# Shaping a nanobody against a halobacterial DUF3006 protein

The target is a DUF3006 domain-containing protein from Halobacteria, and the sequence shown may be one domain of it. The site lies mostly on beta strands and nearby loops, where nonpolar side chains mix with charged ones.

Target sequence: MIDDGTYTAVLDRFEDDLAVLLVEGEEDLVGELVVEREELPEDGQHVDAVVTVVVEDGELDDVWYEEAETDERKESVQSRFDRLSERPPSDDDEEV

Starting nanobody (VHH) sequence: QVQLVETGGGLVQPGGSLRLSCTASGFTVSDAAMNWVRQAPGKGLEWLSGIGFGRDRTYYADSVKGRFTISRDNAKNTLYLQMNSLQPDDTAVYFCAKPKSISIIIFGDIGNLDYWGQGTQVTVSS

Predicted structure:
């Protein structure tokens, strides 16, 4: 039985009517969440959407879309590095 | 109705390789998060590896990363564990296991594994 708590997950892909999300730990991916896409918040029904998942008594209790986190991750991967391509990477604020 | 049967265990010398098989019935292996777990003599259960729903995204414990490879053959409804560079510390009974549901799975947490095979013995000894 999965431990009670909150988990961060990112929508990886759709498989027909199912959404497959990757559950994140502190440093690595640690799990998967597979739900019908309509069980997700409407705003979070797209690839790369970041959600918070609440587990209670081994069951999915709630899912929230994290709009700000989603936008921040999307911008930093694509736009920020493209606009800053002249600067050498000196810090790891994401995988390089 | 759900059944998992491990085969392929045996005696192997240190440095050797072995491939374990887990034949499933009562469900399709690609529709489940599948896992390998082992229990060394006198020790607790140790999660080793997992493979995710649908696509073959794979997960490994640090103790076996780089040496073990999980895979599946959907045509044979069979899960595999390729084990290379085996050492005496790898001696154990090896189990395949899956959760009852695929709603949410945390790989590395054996507490969410509900269906288990009978296990196959792997002995690494000179």

Numbering runs sequentially along each chain and follows no antibody scheme. In the starting design, the binder's CDR3 loop pairs backbone to backbone with target V30, E32 and V34, while CDR2 lies against the surface around target R13, V20 and L22. Every structure and binding effect here is computed, not measured.

## 1. S103M

Q: Is any binding penalty predicted from S103M in CDR3?

A: Yes, a penalty is predicted relative to the starting design. Binder S103 makes a backbone hydrogen bond with target V34, at one end of the paired stretch. The methionine variant cannot be placed reliably on the target, so its contacts are unknown. A purely nonpolar side chain may be a poor match for this spot. The starting design remains the best design so far.

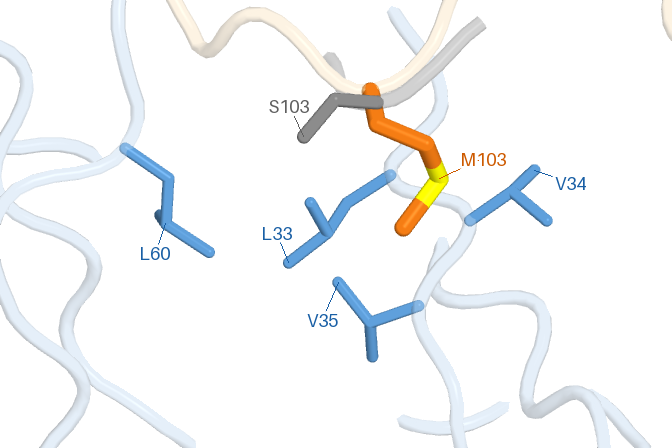
S103M laid onto the earlier design's pose, with the old side chain in gray, the new one in orange, and target L33, V34, V35 and L60 in blue. Here and below, any dashes link polar atoms that lie close in one sampled model; the discussion ignores those that don't recur across predictions.

## 2. R57H and F107M

Q: Is the variant with R57H in CDR2 and F107M in CDR3 expected to keep, gain or lose binding?

A: It is likely to lose binding. Binder R57 rests against target L22, while binder F107 covers target V30, G31 and E32 and pairs with the V30 backbone. The variant has no dependable modelled position. The shorter reach of histidine or the loss of the phenyl ring could matter, but the effects cannot be separated. Neither replacement is kept.

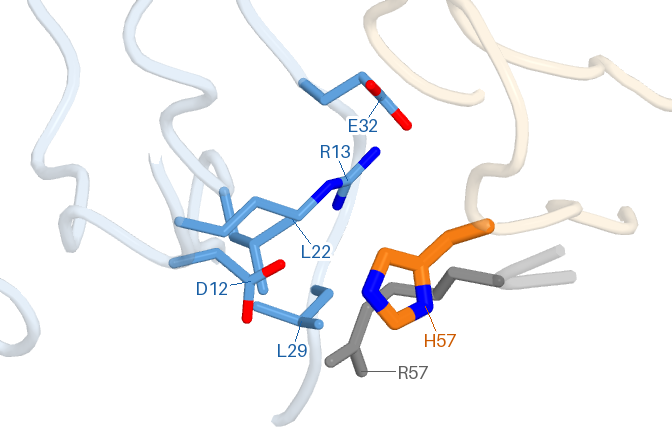
R57H near target D12, R13, L22, L29 and E32.

## 3. Y59F and S103F

Q: Are Y59F in CDR2 and S103F in CDR3 predicted to make the binder less effective?

A: Yes, it is predicted to be less effective. Binder Y59 touches target L29 and hydrogen-bonds to target E32, and phenylalanine lacks the hydroxyl for such a bond. S103F again puts a nonpolar group beside target V34. Either could be responsible, and there is no trustworthy model of the complex to consult. Both are dropped.

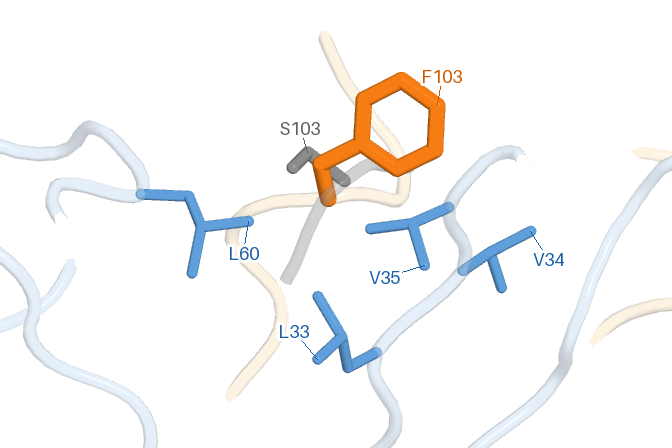
S103F laid onto the earlier design's pose, beside target L33, V34, V35 and L60.

## 4. G54R

Q: Compared with the best design so far, does G54R in CDR2 improve predicted binding?

A: Yes, predicted binding improves greatly. Binder G54, which has no side chain, only grazes target R13 and E15. Arginine lies along target E15 and forms salt bridges with it and with target D16. Elsewhere, binder N112 comes into contact with target I2. Giving this acidic patch a positive partner probably explains the gain. G54R is carried forward.

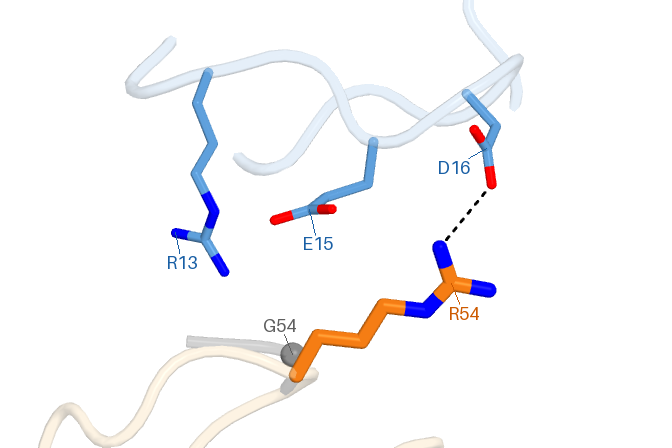
G54R with target R13, E15 and D16.

## 5. I104L and I105V

Q: Is there any predicted penalty from I104L and I105V in CDR3?

A: None; together they bring a predicted bonus. Binder I104 touches target I2, and leucine keeps that contact while also reaching target L33. At binder position 105, the smaller valine preserves the backbone hydrogen bond with target E32. A better nonpolar fit along the paired strand is plausible, though neither replacement can be credited alone. Both are carried forward with G54R.

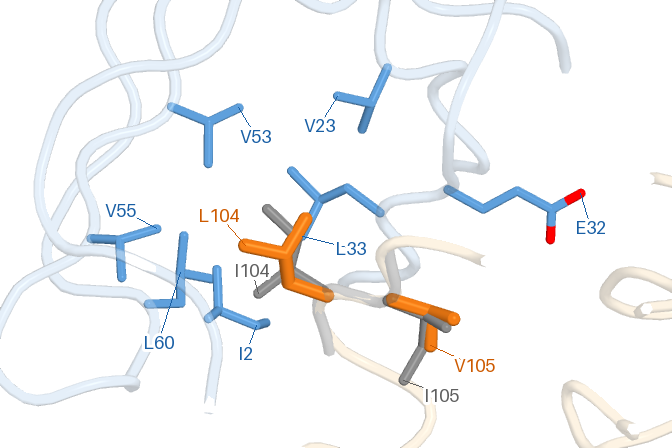
I104L and I105V among target I2, V23, E32, L33, V53, V55 and L60.

## 6. I106T

Q: Should we expect I106T in CDR3 to keep, gain or lose binding?

A: Expect a large loss. Binder I106 nestles among target I2, Y7 and V23, and of these threonine retains only I2. A smaller, more polar side chain probably leaves this hydrophobic cluster poorly filled. A contact gained between binder L104 and target V55 does not compensate, so I106 stays.

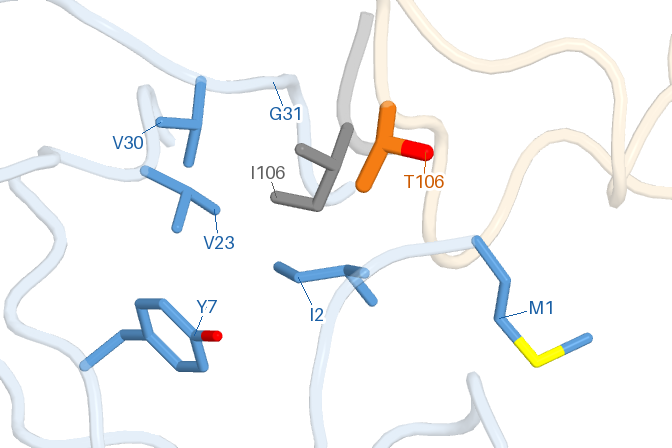
I106T with target M1, I2, Y7, V23, V30 and G31.

## 7. R54Y

Q: Does R54Y in CDR2 render the binder less effective in the prediction?

A: Yes, it is predicted to be far less effective. Tyrosine still lies against target E15 and also reaches target V20, but the salt bridges to target E15 and D16 disappear. Neighbouring binder F53 loses contact with target E15, L18 and V20, although binder Y59 settles against target E32. This suggests that bulk cannot stand in for positive charge here. R54 is retained.

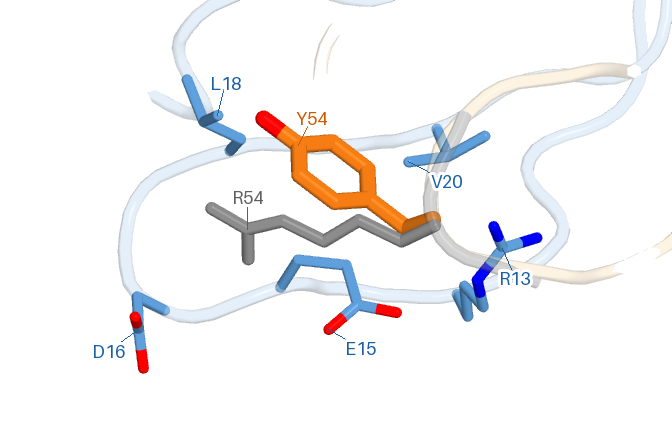
R54Y beside target R13, E15, D16, L18 and V20.

## 8. N112P

Q: Against the best design so far, does N112P in CDR3 improve computed binding?

A: No, computed binding declines sharply. Binder N112 only brushes target M1 in the current model, and the proline variant yields no reliable complex. So light a contact does not explain the loss. Proline restricts the backbone and removes its amide hydrogen, which may distort the loop. N112 stays.

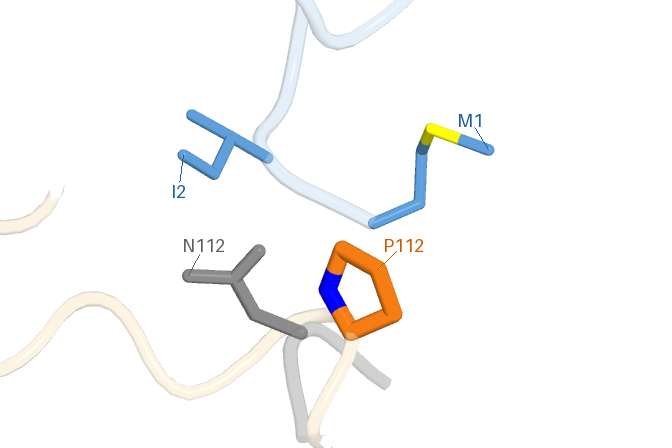
N112P laid onto the earlier design's pose, near target M1 and I2.

## 9. F53M

Q: Does F53M in CDR2 carry any predicted binding penalty?

A: Yes, a large penalty is predicted. The ring of binder F53 sits against target E15, L18, V20 and V34, while its backbone hydrogen-bonds to target R13 and E32. Methionine keeps those bonds, but its side chain meets only V34. A broad ring seems to cover this largely nonpolar patch better than a slim, flexible chain. F53 is kept.

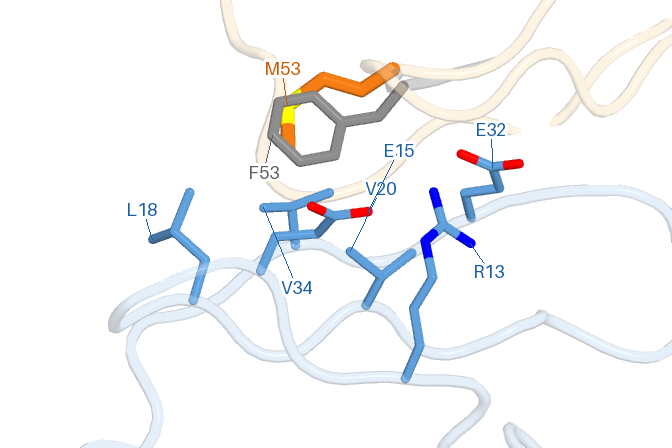
F53M with target R13, E15, L18, V20, E32 and V34.

## 10. V105R

Q: Is the variant with V105R in CDR3 expected to keep, gain or lose binding?

A: It is likely to lose a great deal. Binder V105 pairs with the backbone of target E32, and the arginine variant finds no convincing position on the target. Valine is beta-branched, meaning that it forks next to the backbone, and so favors a strand shape. That may matter more here than a charge complementary to target E32. V105 remains.

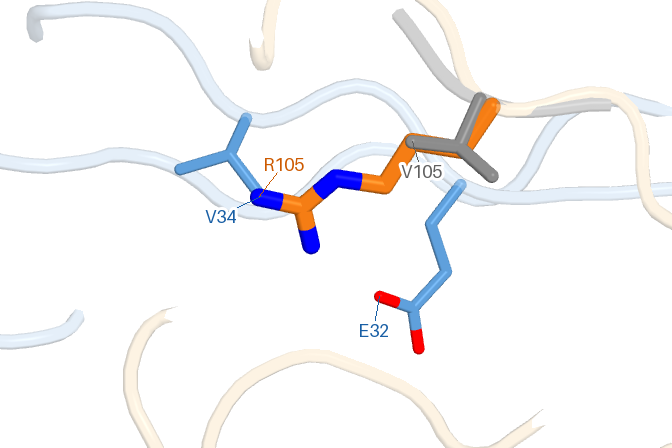
V105R near target E32 and V34.

## 11. G52S and V105I

Q: Are G52S in CDR2 and V105I in CDR3 predicted to make the binder less effective?

A: Yes, the prediction is for much weaker binding. Binder G52 scarcely meets target E32, whereas serine hydrogen-bonds to target R13 and E32. Isoleucine, the starting residue at binder position 105, keeps the backbone bond to target E32. However, binder I106 loses target V23, and binder F107 loses target G31. Disturbed packing may outweigh the added bonds, but neither replacement is tested alone. Both are discarded.

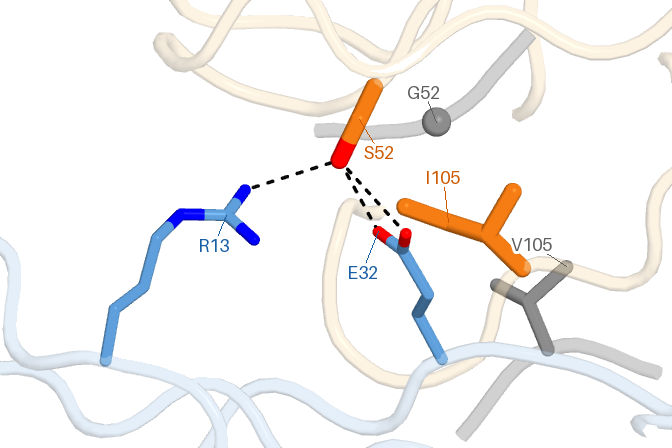
V105I and G52S with target R13 and E32.

## 12. G52Y and D109M

Q: Do G52Y in CDR2 and D109M in CDR3 improve predicted binding over the best design so far?

A: No, predicted binding falls steeply. Binder D109 hydrogen-bonds to the backbone of target M1 and I2, a role that methionine's side chain is ill suited to fill. Tyrosine may also crowd the space where binder G52 approaches target E32. The variant's placement is too uncertain to check either idea, and neither replacement is adopted.

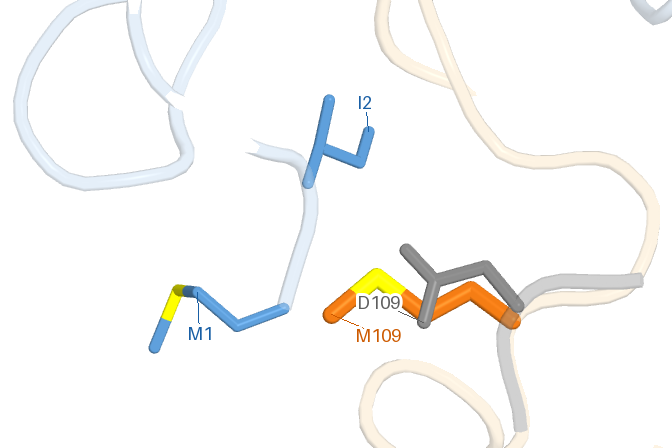
D109M laid onto the earlier design's pose, beside target M1 and I2.

## 13. R55W and G111I

Q: Is any binding penalty expected from R55W in CDR2 with G111I in CDR3?

A: Yes, a penalty is expected. Binder R55 leans on target R13 despite their like charges, and tryptophan removes that pairing but makes no lasting contact. Binder I111 keeps glycine's backbone bond to target M1 and adds packing there, while binder I102 loses touch with target V34. The lost contacts may outweigh the gains, though the cost cannot be assigned to one replacement. Neither is kept.

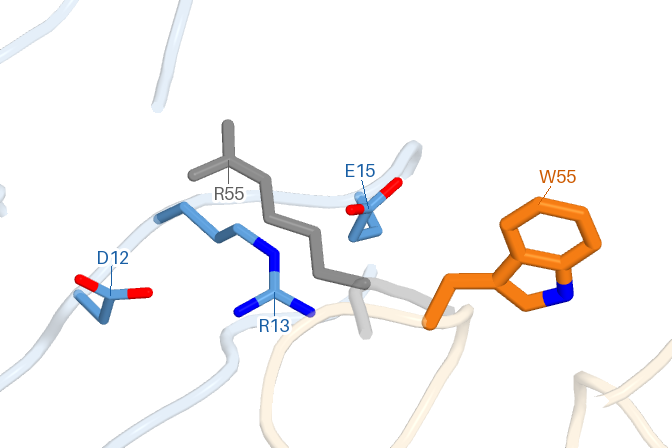
R55W near target D12, R13 and E15.

## 14. S103R

Q: Would S103R in CDR3 be expected to keep, gain or lose binding?

A: It is likely to gain binding. Arginine preserves serine's backbone hydrogen bond with target V34 and adds a salt bridge to E39, on a target helix. Since the long but uncharged methionine fares worse than serine in the starting design, the benefit probably comes from charge as well as reach. S103R is carried forward.

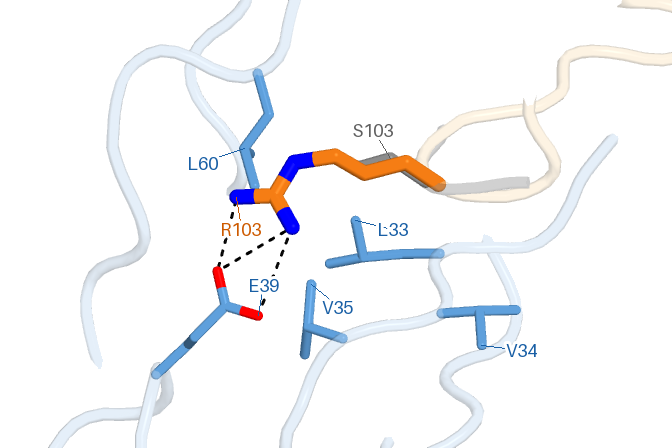
S103R with target L33, V34, V35, E39 and L60.

## 15. R103K

Q: Is R103K in CDR3 predicted to render the binder less effective?

A: No, it is predicted to be about equally effective. Lysine keeps the backbone bond to target V34 and the salt bridge to target E39. It also rests against target V35 and L60, and binder N112 gains a hydrogen bond to the target M1 backbone, with no clear net benefit. Either long, positive side chain seems to serve. The best design so far keeps R103.

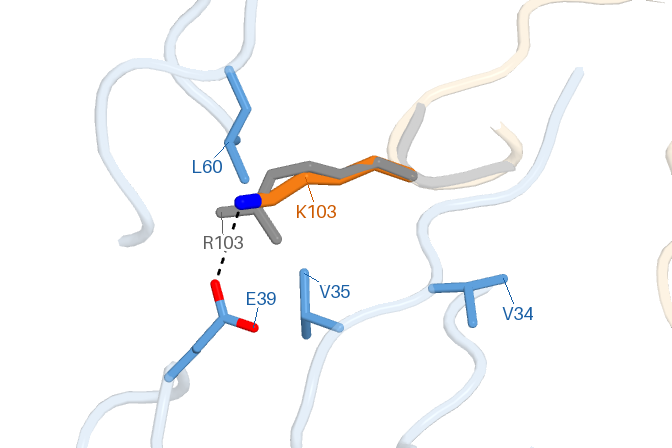
R103K beside target V34, V35, E39 and L60.

## 16. V105Y

Q: Compared with the best design so far, does V105Y in CDR3 improve modelled binding?

A: No, modelled binding declines greatly. Tyrosine loses valine's backbone bond with target E32 and only skims target E32 and L33. Binder D109 loses its bonds to target M1 and I2, and binder Y59 parts from target L29. A salt bridge from binder R55 to target D12 and a hydrogen bond from binder N112 to target M1 appear, but do not compensate. The bulky ring probably disrupts strand pairing, and V105 stays.

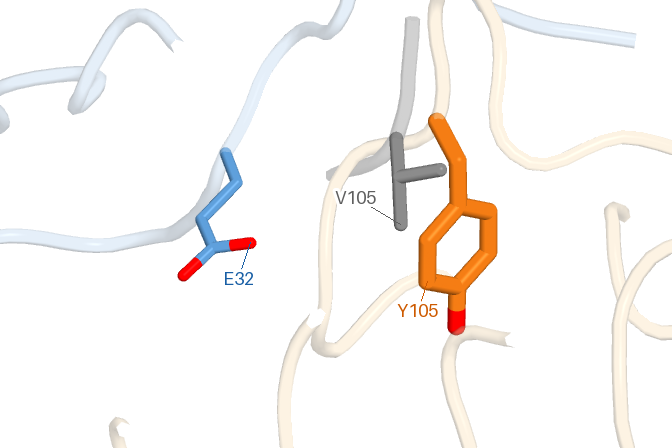
V105Y with target E32.

## 17. I106S

Q: Is there any predicted penalty from I106S in CDR3?

A: Yes, a heavy one is predicted. Binder I106 contacts target I2, Y7, V23 and V30, whereas serine reaches only I2. Binder Y59 loses target V30, and binder D109 loses its bond to target I2. Binder R57 comes close to the like-charged target R13, while binder L104 picks up target V55. As with threonine, a small polar group seems unable to fill the hydrophobic cluster. I106 is retained.

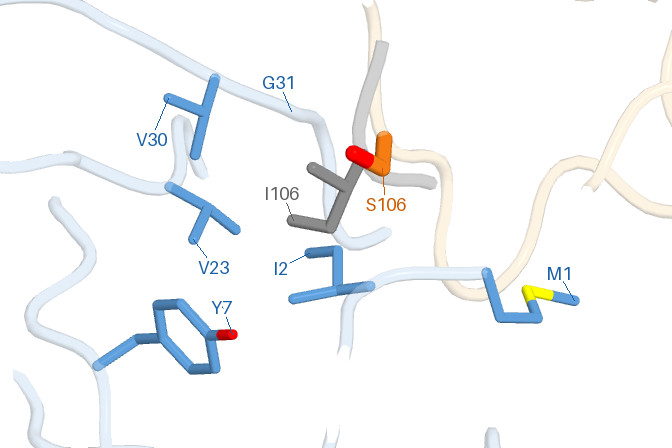
I106S among target M1, I2, Y7, V23, V30 and G31.

## The best design overall

Variant 14 is the best design overall, with variant 15 about level. It carries G54R, S103R, I104L and I105V. It is predicted to bind far better than the starting design, and its interface is modelled with confidence.

Final sequence: QVQLVETGGGLVQPGGSLRLSCTASGFTVSDAAMNWVRQAPGKGLEWLSGIGFRRDRTYYADSVKGRFTISRDNAKNTLYLQMNSLQPDDTAVYFCAKPKSIRLVIFGDIGNLDYWGQGTQVTVSS

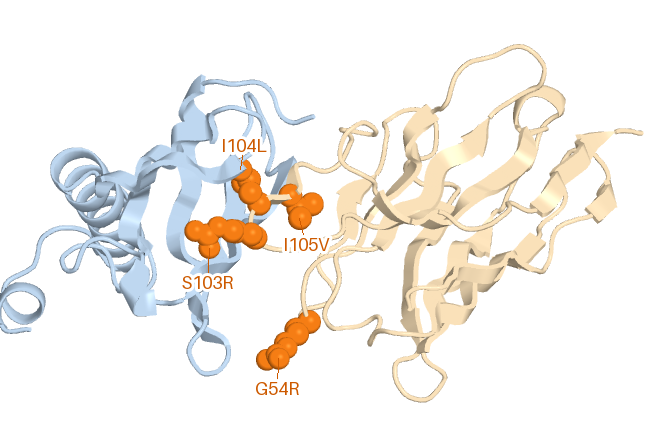
The whole final complex, with the target in pale blue, the binder in pale orange, and the side chains that differ from the start as orange spheres.

## What this target wants from a binder

The predictions favor a CDR3 whose positions 103, 105 and 107 pair with the backbone of target V34, E32 and V30. Within that stretch, they prefer binder L104 together with a compact V105, and a sizeable nonpolar side chain such as I106 against target I2, Y7, V23 and V30. In CDR2, they favor the aromatic F53 over the patch formed by target L18, V20 and V34.

Positive charge is favored at particular spots: arginine at binder position 54 for target E15 and D16, and arginine or lysine at binder position 103 for target E39.

On the binder, the predictions argue against arginine or tyrosine at 105, small polar residues at 106, methionine at 53 or 103, glycine or tyrosine at 54, and proline at 112. They also lean toward keeping binder G52, R55, R57, Y59, F107, D109 and G111, though that evidence is weaker because each is replaced only as part of a pair.